Designing a minibinder against SH3 domain-binding glutamic acid-rich-like protein 3

The target, SH3 domain-binding glutamic acid-rich-like protein 3 from Clupeocephala, or possibly one domain of it: MGIKLYYTTVTASRTVKSQQAEVMRILDSKSIKYELIDISVGGELRDEMRSKAGDPTAVPPQLFNEDQYCGNYEMFSEAVEADEVEQFLKLA

The starting binder, 92 residues long: GYSEEEGVNAAIDYAIEILRRKGVSEEKLERVRNSEEARKFMEKEYRFPRELAENPEEQEEEFARDAAKLYAIKYFREEGMSPEEIIEYLNQ

Predicted structure:
């Protein structure tokens, strides 16, 4: 199991809710298996997400393959439009 | 709309309500209410989503409630509850 999706179950941000739901929908539609990491569980997980992404202001959703940073929603969305999701996730 | 101080106070009040509903004793609730660490936690978790929102004044209560939920998660984790149990409780 290599793909990790950092997300949050506690958020009032409509943008974050929509974006993480869209990521899940697309990964599911492509039958790509992934692990969910809920940063609302603790601030250490949020710090981990940001440290690994190299962005101290990063917000969910954030995608990783193992410990390799794949990108945020904007980058994921661009990969979807280019039909390059598997390459974006470093699966091909 | 809330001043930042009013939002933090509301977050503390909401957290107290969450903890009380779960059965936390009034003695422990008073310790939380007087806790400098709880207040600093709320200051951080209330302020962060406001800084990222396009129209923060439209969601001040929601930001306060989110901060309260995050605090409750931290509190219950320290009491030994699993993250899954806590999230399920908060989403009721």
């Amino acid at each position: 199991m290599g793909i990790k999706l950092y997300y949050t179950t506690v958020t009032a941000s409509r943008t974050v809710k929509s974006q993480q739901a869209e990521v899940m929908r697309i990964l599911d539609s492509k039958s790509i298996k992934y692990e969910l990491i809920d940063i609302s569980v603790g601030g250490e997980l949020r710090d981990e997400m940001r440290s690994k992404a190299g962005d101290p202001t990063a917000v969910p959703p954030q995608l990783f393959n193992e410990d390799q940073y794949c990108g945020n929603y904007e980058m994921f969305s661009e990969a979807v439009e280019a039909d390059e999701v598997e390459q974006f996730l470093k699966l091909a | 709309g809330y001043s930042e101080e009013e939002g933090v106070n509301a977050a503390i009040d909401y957290a107290i309500e969450i903890l009380r509903r779960k059965g936390v004793s009034e003695e422990k609730l008073e310790r939380v209410r007087n806790s400098e660490e709880a207040r600093k936690f709320m200051e951080k978790e209330y302020r962060f989503p406001r800084e990222l929102a396009e129209n923060p004044e439209e969601q001040e209560e929601e930001f306060a409630r989110d901060a309260a939920k995050l605090y409750a998660i931290k509190y219950f984790r320290e009491e030994g509850m699993s993250p899954e149990e806590i999230i399920e409780y908060l989403n009721q």

The site on the target comprised a loop from Thr8 to Ser13 and the helix after it, a helical region from Ile39 to Arg50, and a loop bearing Val59. At the start, binder helix 4 lay against target Val10, Thr11, Ala12, Ser40 and Val41. From binder helix 3, Glu45 paired with target Arg46, while Phe48 rested on target Arg50 and Val59.

All structures and binding effects described here were computed, and none was measured. Each step made swaps in the incumbent, the best binder up to that point.

1. The E62D and L70Y variant, built from the starting design, was predicted to be the weaker binder. Binder Glu62 had rested on target Ala12, and Leu70 on target Val10 and Ser40. The variant could not be placed reliably, so its contacts were unknown. Tyrosine may have been too bulky for the leucine's space, but the shortening at position 62 could also have mattered. Neither swap was kept.

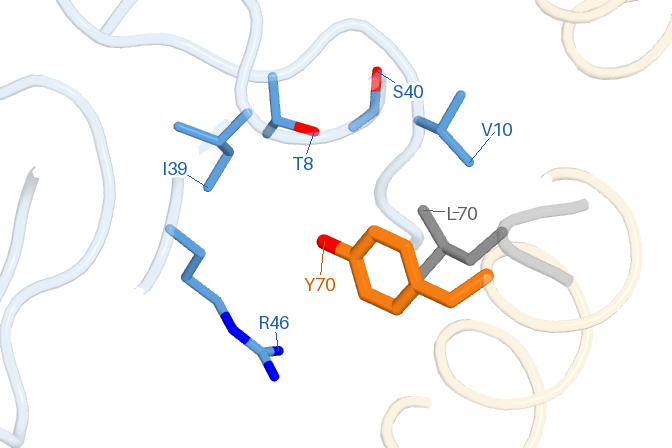
L70Y near target Val10, Ile39 and Ser40, with the old side chain in gray, the new one in orange and target residues in blue. Only one of the repeated predictions is pictured each time, with dashes for its possible hydrogen bonds; a bond that most other predictions lack is treated as absent in the text.

2. Upon F48V, F63P and R77V, the complex was predicted to form far less readily, and the incumbent stood. No dependable model emerged. The swaps removed the binder rings that had touched target Arg50, Val59 and Ala12, along with Arg77, which had made a salt bridge to target Glu44 and a hydrogen bond to the target Val41 backbone. Proline, which lacks a backbone amide hydrogen, may also have disrupted helix 4.

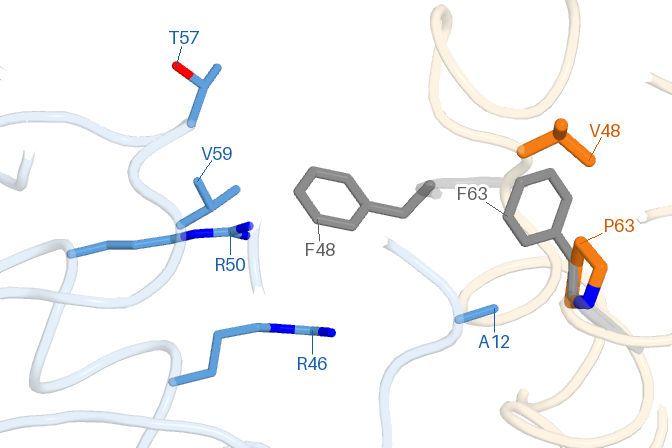
F48V and F63P, laid onto the earlier design's pose, near target Ala12, Arg46, Arg50 and Val59.

3. With I12V and F63V in place, the incumbent was predicted to be outperformed by a wide margin, and both swaps were carried forward. Binder position 12 had no lasting target contact before or after. Position 63 gave up its contact with target Ala12, as did binder Gln59. The gains came elsewhere: binder Phe48 reached target Ile39 and Arg46, and binder Glu51 formed a salt bridge with target Arg50. Smaller side chains may have let helix 3 settle against the target, though neither swap was tested alone.

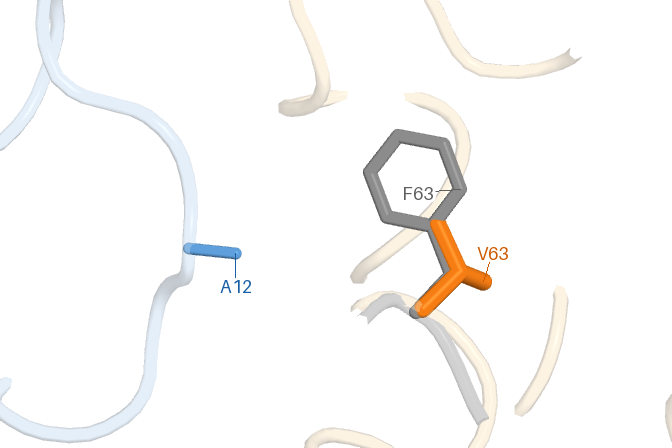
F63V near target Ala12.

4. With L70A and I73L, the modelled binder appeared to hold the target far less tightly, and the pair was discarded. Ala70 no longer reached target Val10 or Ser40, while Leu73 kept target Val41 but lost Ser40. Binder Glu54 also stopped packing against target Ser13. The thinner nonpolar cover along helix 4 was the likely cost.

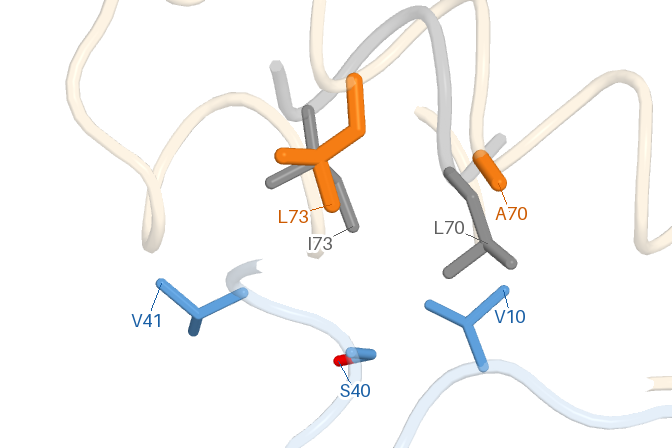
I73L and L70A near target Val10, Ser40 and Val41.

5. The predicted effect of L52M and A53T on affinity was detrimental, so neither was retained. Binder Leu52 had touched target Val59 and hydrogen-bonded through its backbone to target Ser13. Met52 kept both and added target Thr8, Thr11 and Val16, while position 53 still only grazed target Ser13. However, binder Glu54 lost its packing on target Ser13 and its bond to the target Arg14 backbone. The added packing may have come at the expense of the neighbouring binder loop.

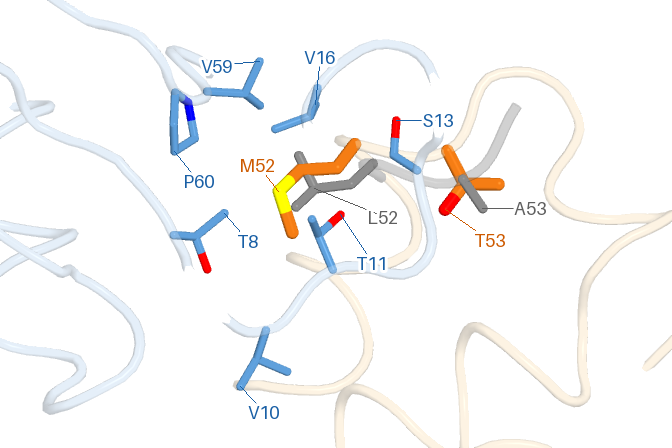
L52M and A53T near target Thr8, Thr11, Ser13, Val16 and Val59.

6. The F48N, E62M and I87T variant was computed to be much the weaker binder and was set aside. Its position on the target was uncertain. In the incumbent, Phe48 had lain against target Ile39, Arg46 and Arg50, Glu62 against target Ala12, and Ile87 against target Thr9. A small, polar asparagine was probably a poor substitute for the ring, although the other swaps may have contributed.

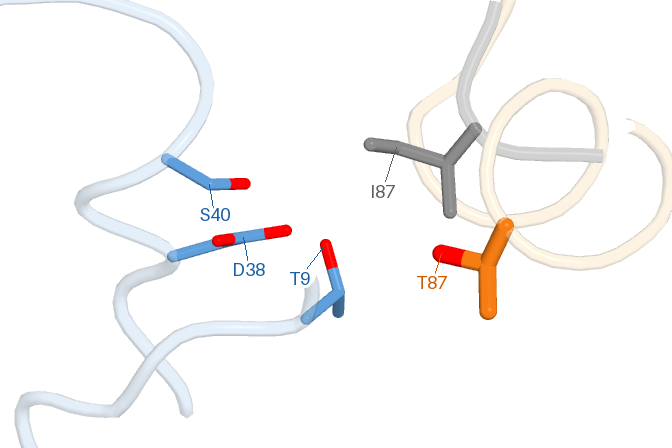
I87T near target Thr9, Asp38 and Ser40.

7. Upon E45F, F48V and E62S, the complex was expected to form far less readily, leaving the incumbent in place. The swaps took away the acid paired with target Arg46, the ring beside it and the glutamate on target Ala12. As in steps 2 and 6, a variant lacking Phe48 gave no trustworthy arrangement, which suggested, without proving, that the ring anchored helix 3.

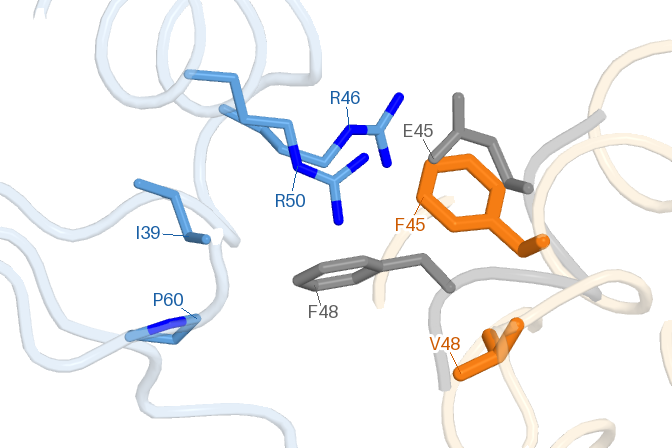
F48V and E45F, laid onto the earlier design's pose, near target Ile39, Arg46, Arg50 and Pro60.

8. Set against E45Q and K69I, the incumbent remained the better predicted binder. Gln45 still hydrogen-bonded to target Arg46 but lacked the charge for a salt bridge. Ile69 touched target Val10, as lysine had. Binder Arg77 and Ile87 also lost their packing on target Val41 and Thr9, respectively. The missing charge pair was a plausible cause.

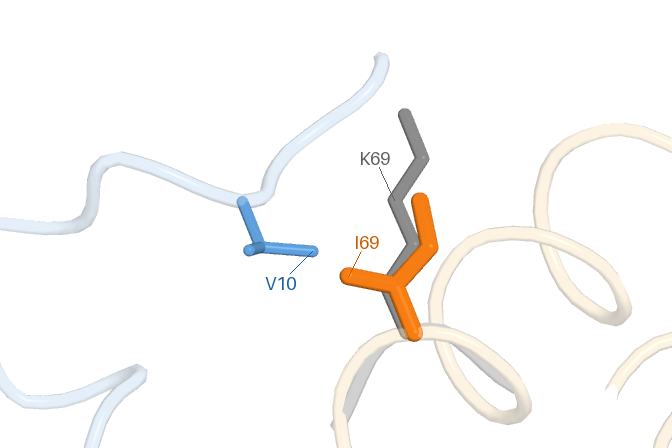
K69I near target Val10.

9. With Q59R, D66T and I73Y, the binder was predicted to bind far less tightly, and the swaps were dropped. Binder Gln59 had only brushed target Ala12, but Asp66 had nestled against target Val10, Thr11 and Ala12 and bonded to the Ala12 backbone. Threonine may have failed to reproduce that fit, or tyrosine may have crowded target Ser40 and Val41. The model was too uncertain to tell.

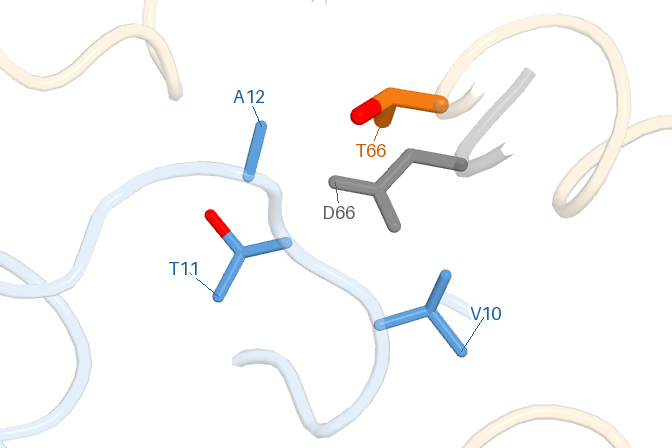
D66T near target Val10, Thr11 and Ala12.

10. The computed effect of E54D and Y75F on affinity was beneficial, and this variant became the incumbent. Like glutamate, binder Asp54 hydrogen-bonded to the backbone of target Arg14 and Thr15 and to the Thr15 side chain. It gave up packing on target Thr15 but added a bond to target Ser13. A carboxylate suits the exposed amides at the start of a helix, and the shorter aspartate may have held that position more steadily. Binder position 75 made no lasting target contact, though an indirect contribution remained possible.

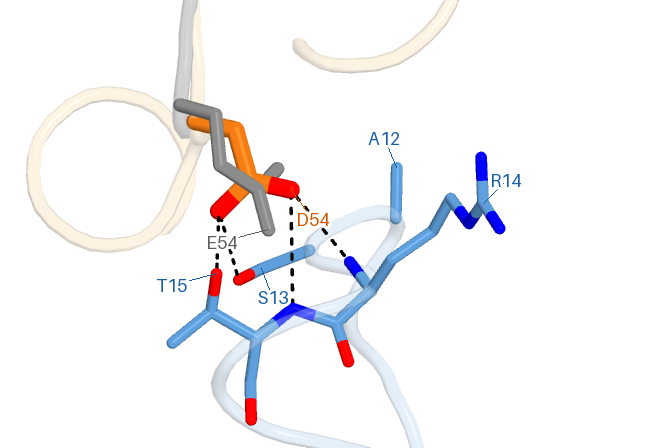
E54D near target Ala12, Ser13, Arg14 and Thr15.

11. The D54E and I87V variant, built from the new incumbent, was the weaker binder in the prediction and was not kept. Glu54 held on to target Thr15 but lost Ser13 and Arg14. Val87 packed against target Thr9, which isoleucine had only skimmed. Because binder Phe75 was still present, the result supported a role for aspartate in the previous gain.

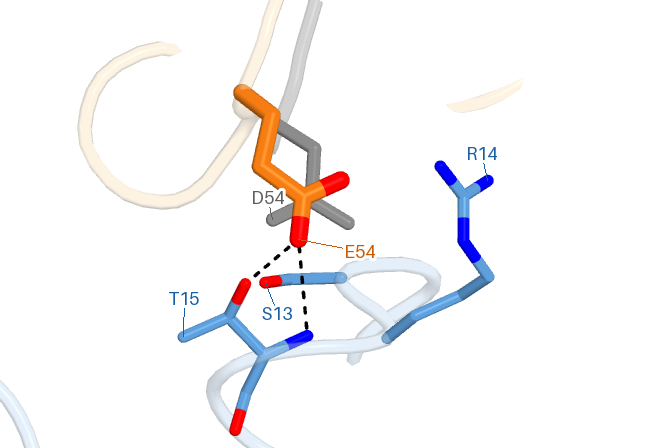
D54E near target Ser13, Arg14 and Thr15.

12. Upon P49Q, E51Q and I87L, the complex was predicted to form more readily, and all three swaps were adopted. Binder Pro49 had made no stable contact, whereas Gln49 bonded to the backbone of target Val10. Gln51 traded the salt bridge with target Arg50 for a hydrogen bond, bonded to the target Thr57 backbone and touched target Val59. Leu87 stayed at the fringe, and binder Ile73 lost target Ser40. Glutamine can donate hydrogen bonds to backbone carbonyls, which may explain the gain.

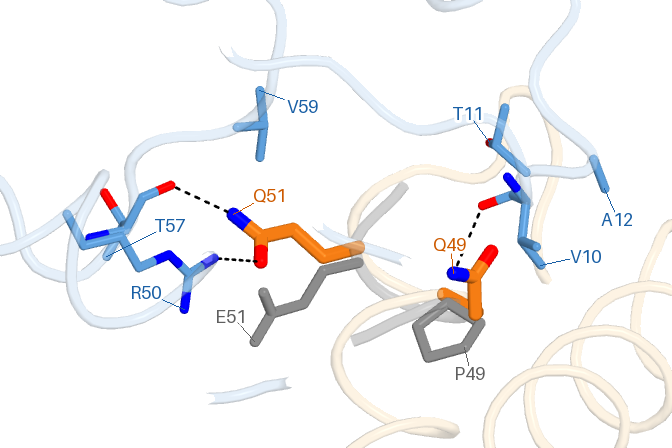
E51Q and P49Q near target Val10, Arg50, Thr57 and Val59.

13. Against E45W, F48W and L70V, the incumbent stayed by far the better predicted binder. Trp48 kept the ring's contacts and spread onto target Val59 and Pro60, but Trp45 forfeited the salt bridge to target Arg46, and Val70 lost target Ser40. Binder Gln51 also came away from target Thr57 and Val59, perhaps displaced by the larger ring. The wider aromatic contact did not appear to offset these losses.

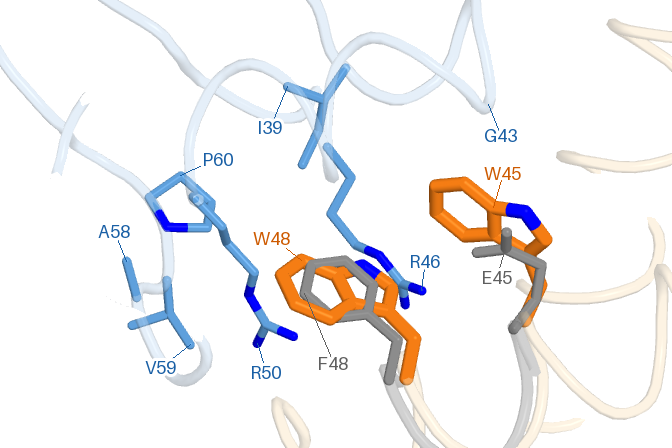
F48W and E45W near target Ile39, Arg46, Arg50, Val59 and Pro60.

14. With D54N, I73V and P83V, the modelled binder appeared to bind less tightly, so the incumbent was unchanged. Both valines maintained contact with target Val41. Asn54 kept its bonds to target Ser13 and Thr15 but lost the Arg14 backbone bond and the packing on Ser13. A neutral amide probably suited the start of that helix less well, and a new salt bridge from binder Lys44 to target Asp47 did not compensate.

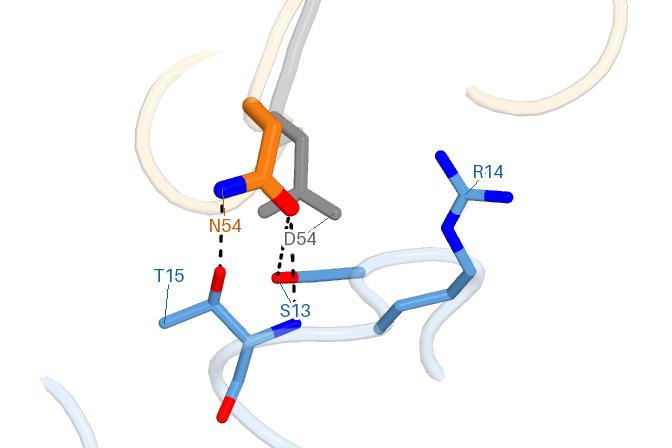
D54N near target Ser13, Arg14 and Thr15.

15. The expected effect of E45A, Q49Y and K69R on affinity was detrimental, and none was kept. Tyr49 preserved the bond to the target Val10 backbone and added packing on Val10 and Thr11. Arg69 still touched target Val10, although binder Leu70 no longer did. Ala45 scarcely reached target Arg46. Losing that salt bridge may have outweighed the gains, which again included binder Lys44 pairing with target Asp47.

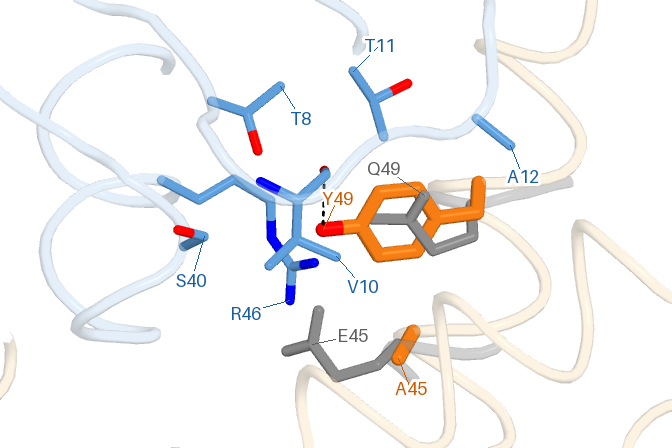
Q49Y and E45A near target Val10, Thr11 and Arg46.

16. The E43L, E60S and E85K variant was predicted to be the stronger binder and replaced the incumbent. None of these binder positions had a persistent target contact before or after, so the contacts did not explain the result. Removing three acids may have eased charge repulsion within the acidic binder.

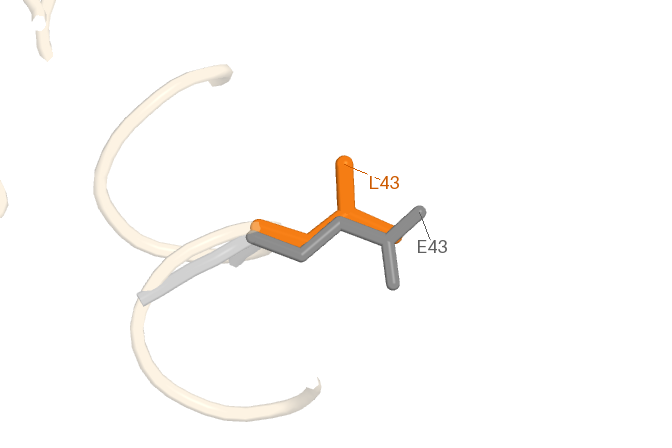
E43L, with no target residue close enough to be drawn.

17. Upon Q51E, D54E and L87I, the complex was computed to form less readily, and these reversions were rejected. Glu51 regained the salt bridge with target Arg50 but lost target Thr57 and Val59. Glu54 this time kept all of aspartate's contacts, and Ile87 packed against target Thr9. The visible losses thus pointed to position 51, though the more flexible glutamate at 54 may also have carried a cost.

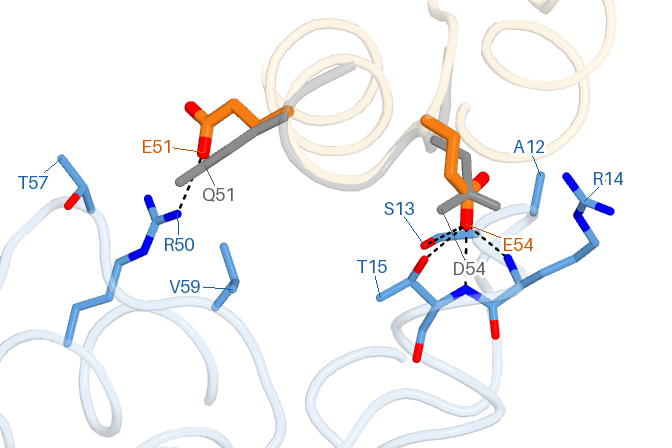
D54E and Q51E near target Ser13, Arg14, Thr15, Arg50, Thr57 and Val59.

The best design overall came from step 16 and was predicted to bind far better than the start, with a confidently modelled interface. It carried I12V, E43L, P49Q, E51Q, E54D, E60S, F63V, Y75F, E85K and I87L.

Its sequence: GYSEEEGVNAAVDYAIEILRRKGVSEEKLERVRNSEEARKFMLKEYRFQRQLADNPEEQSEEVARDAAKLYAIKFFREEGMSPEKILEYLNQ

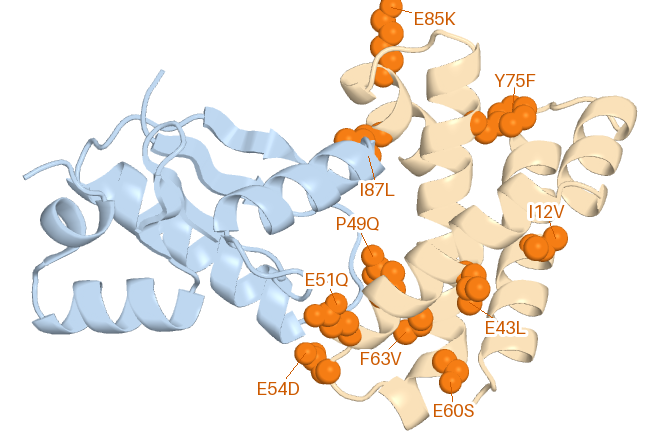
The whole final complex, with the target in pale blue, the binder in pale orange and the side chains that differ from the start as orange spheres.

On binder helix 3, the predictions favored an acid at 45 facing target Arg46 and phenylalanine at 48 against target Ile39, Arg46 and Arg50. They also favored glutamines at 49 and 51 to bond with the target backbone, leucine at 52 against target Val59 and, in the following loop, aspartate at 54 to engage target Ser13 through Thr15. On helix 4, the preferred designs had valine in place of phenylalanine at 63 and retained Asp66 at the target Ala12 backbone, Lys69 and Leu70 on target Val10, Ile73 near target Val41, and Arg77 opposite target Glu44.

The predictions disfavored variants that removed the charge at 45 or 54, lost the ring at 48, resized Leu70 or put proline within helix 4. Since swaps always came in groups, each of these preferences was an inference. Extra packing did not ensure better predicted binding when existing hydrogen bonds or salt bridges were lost along with it.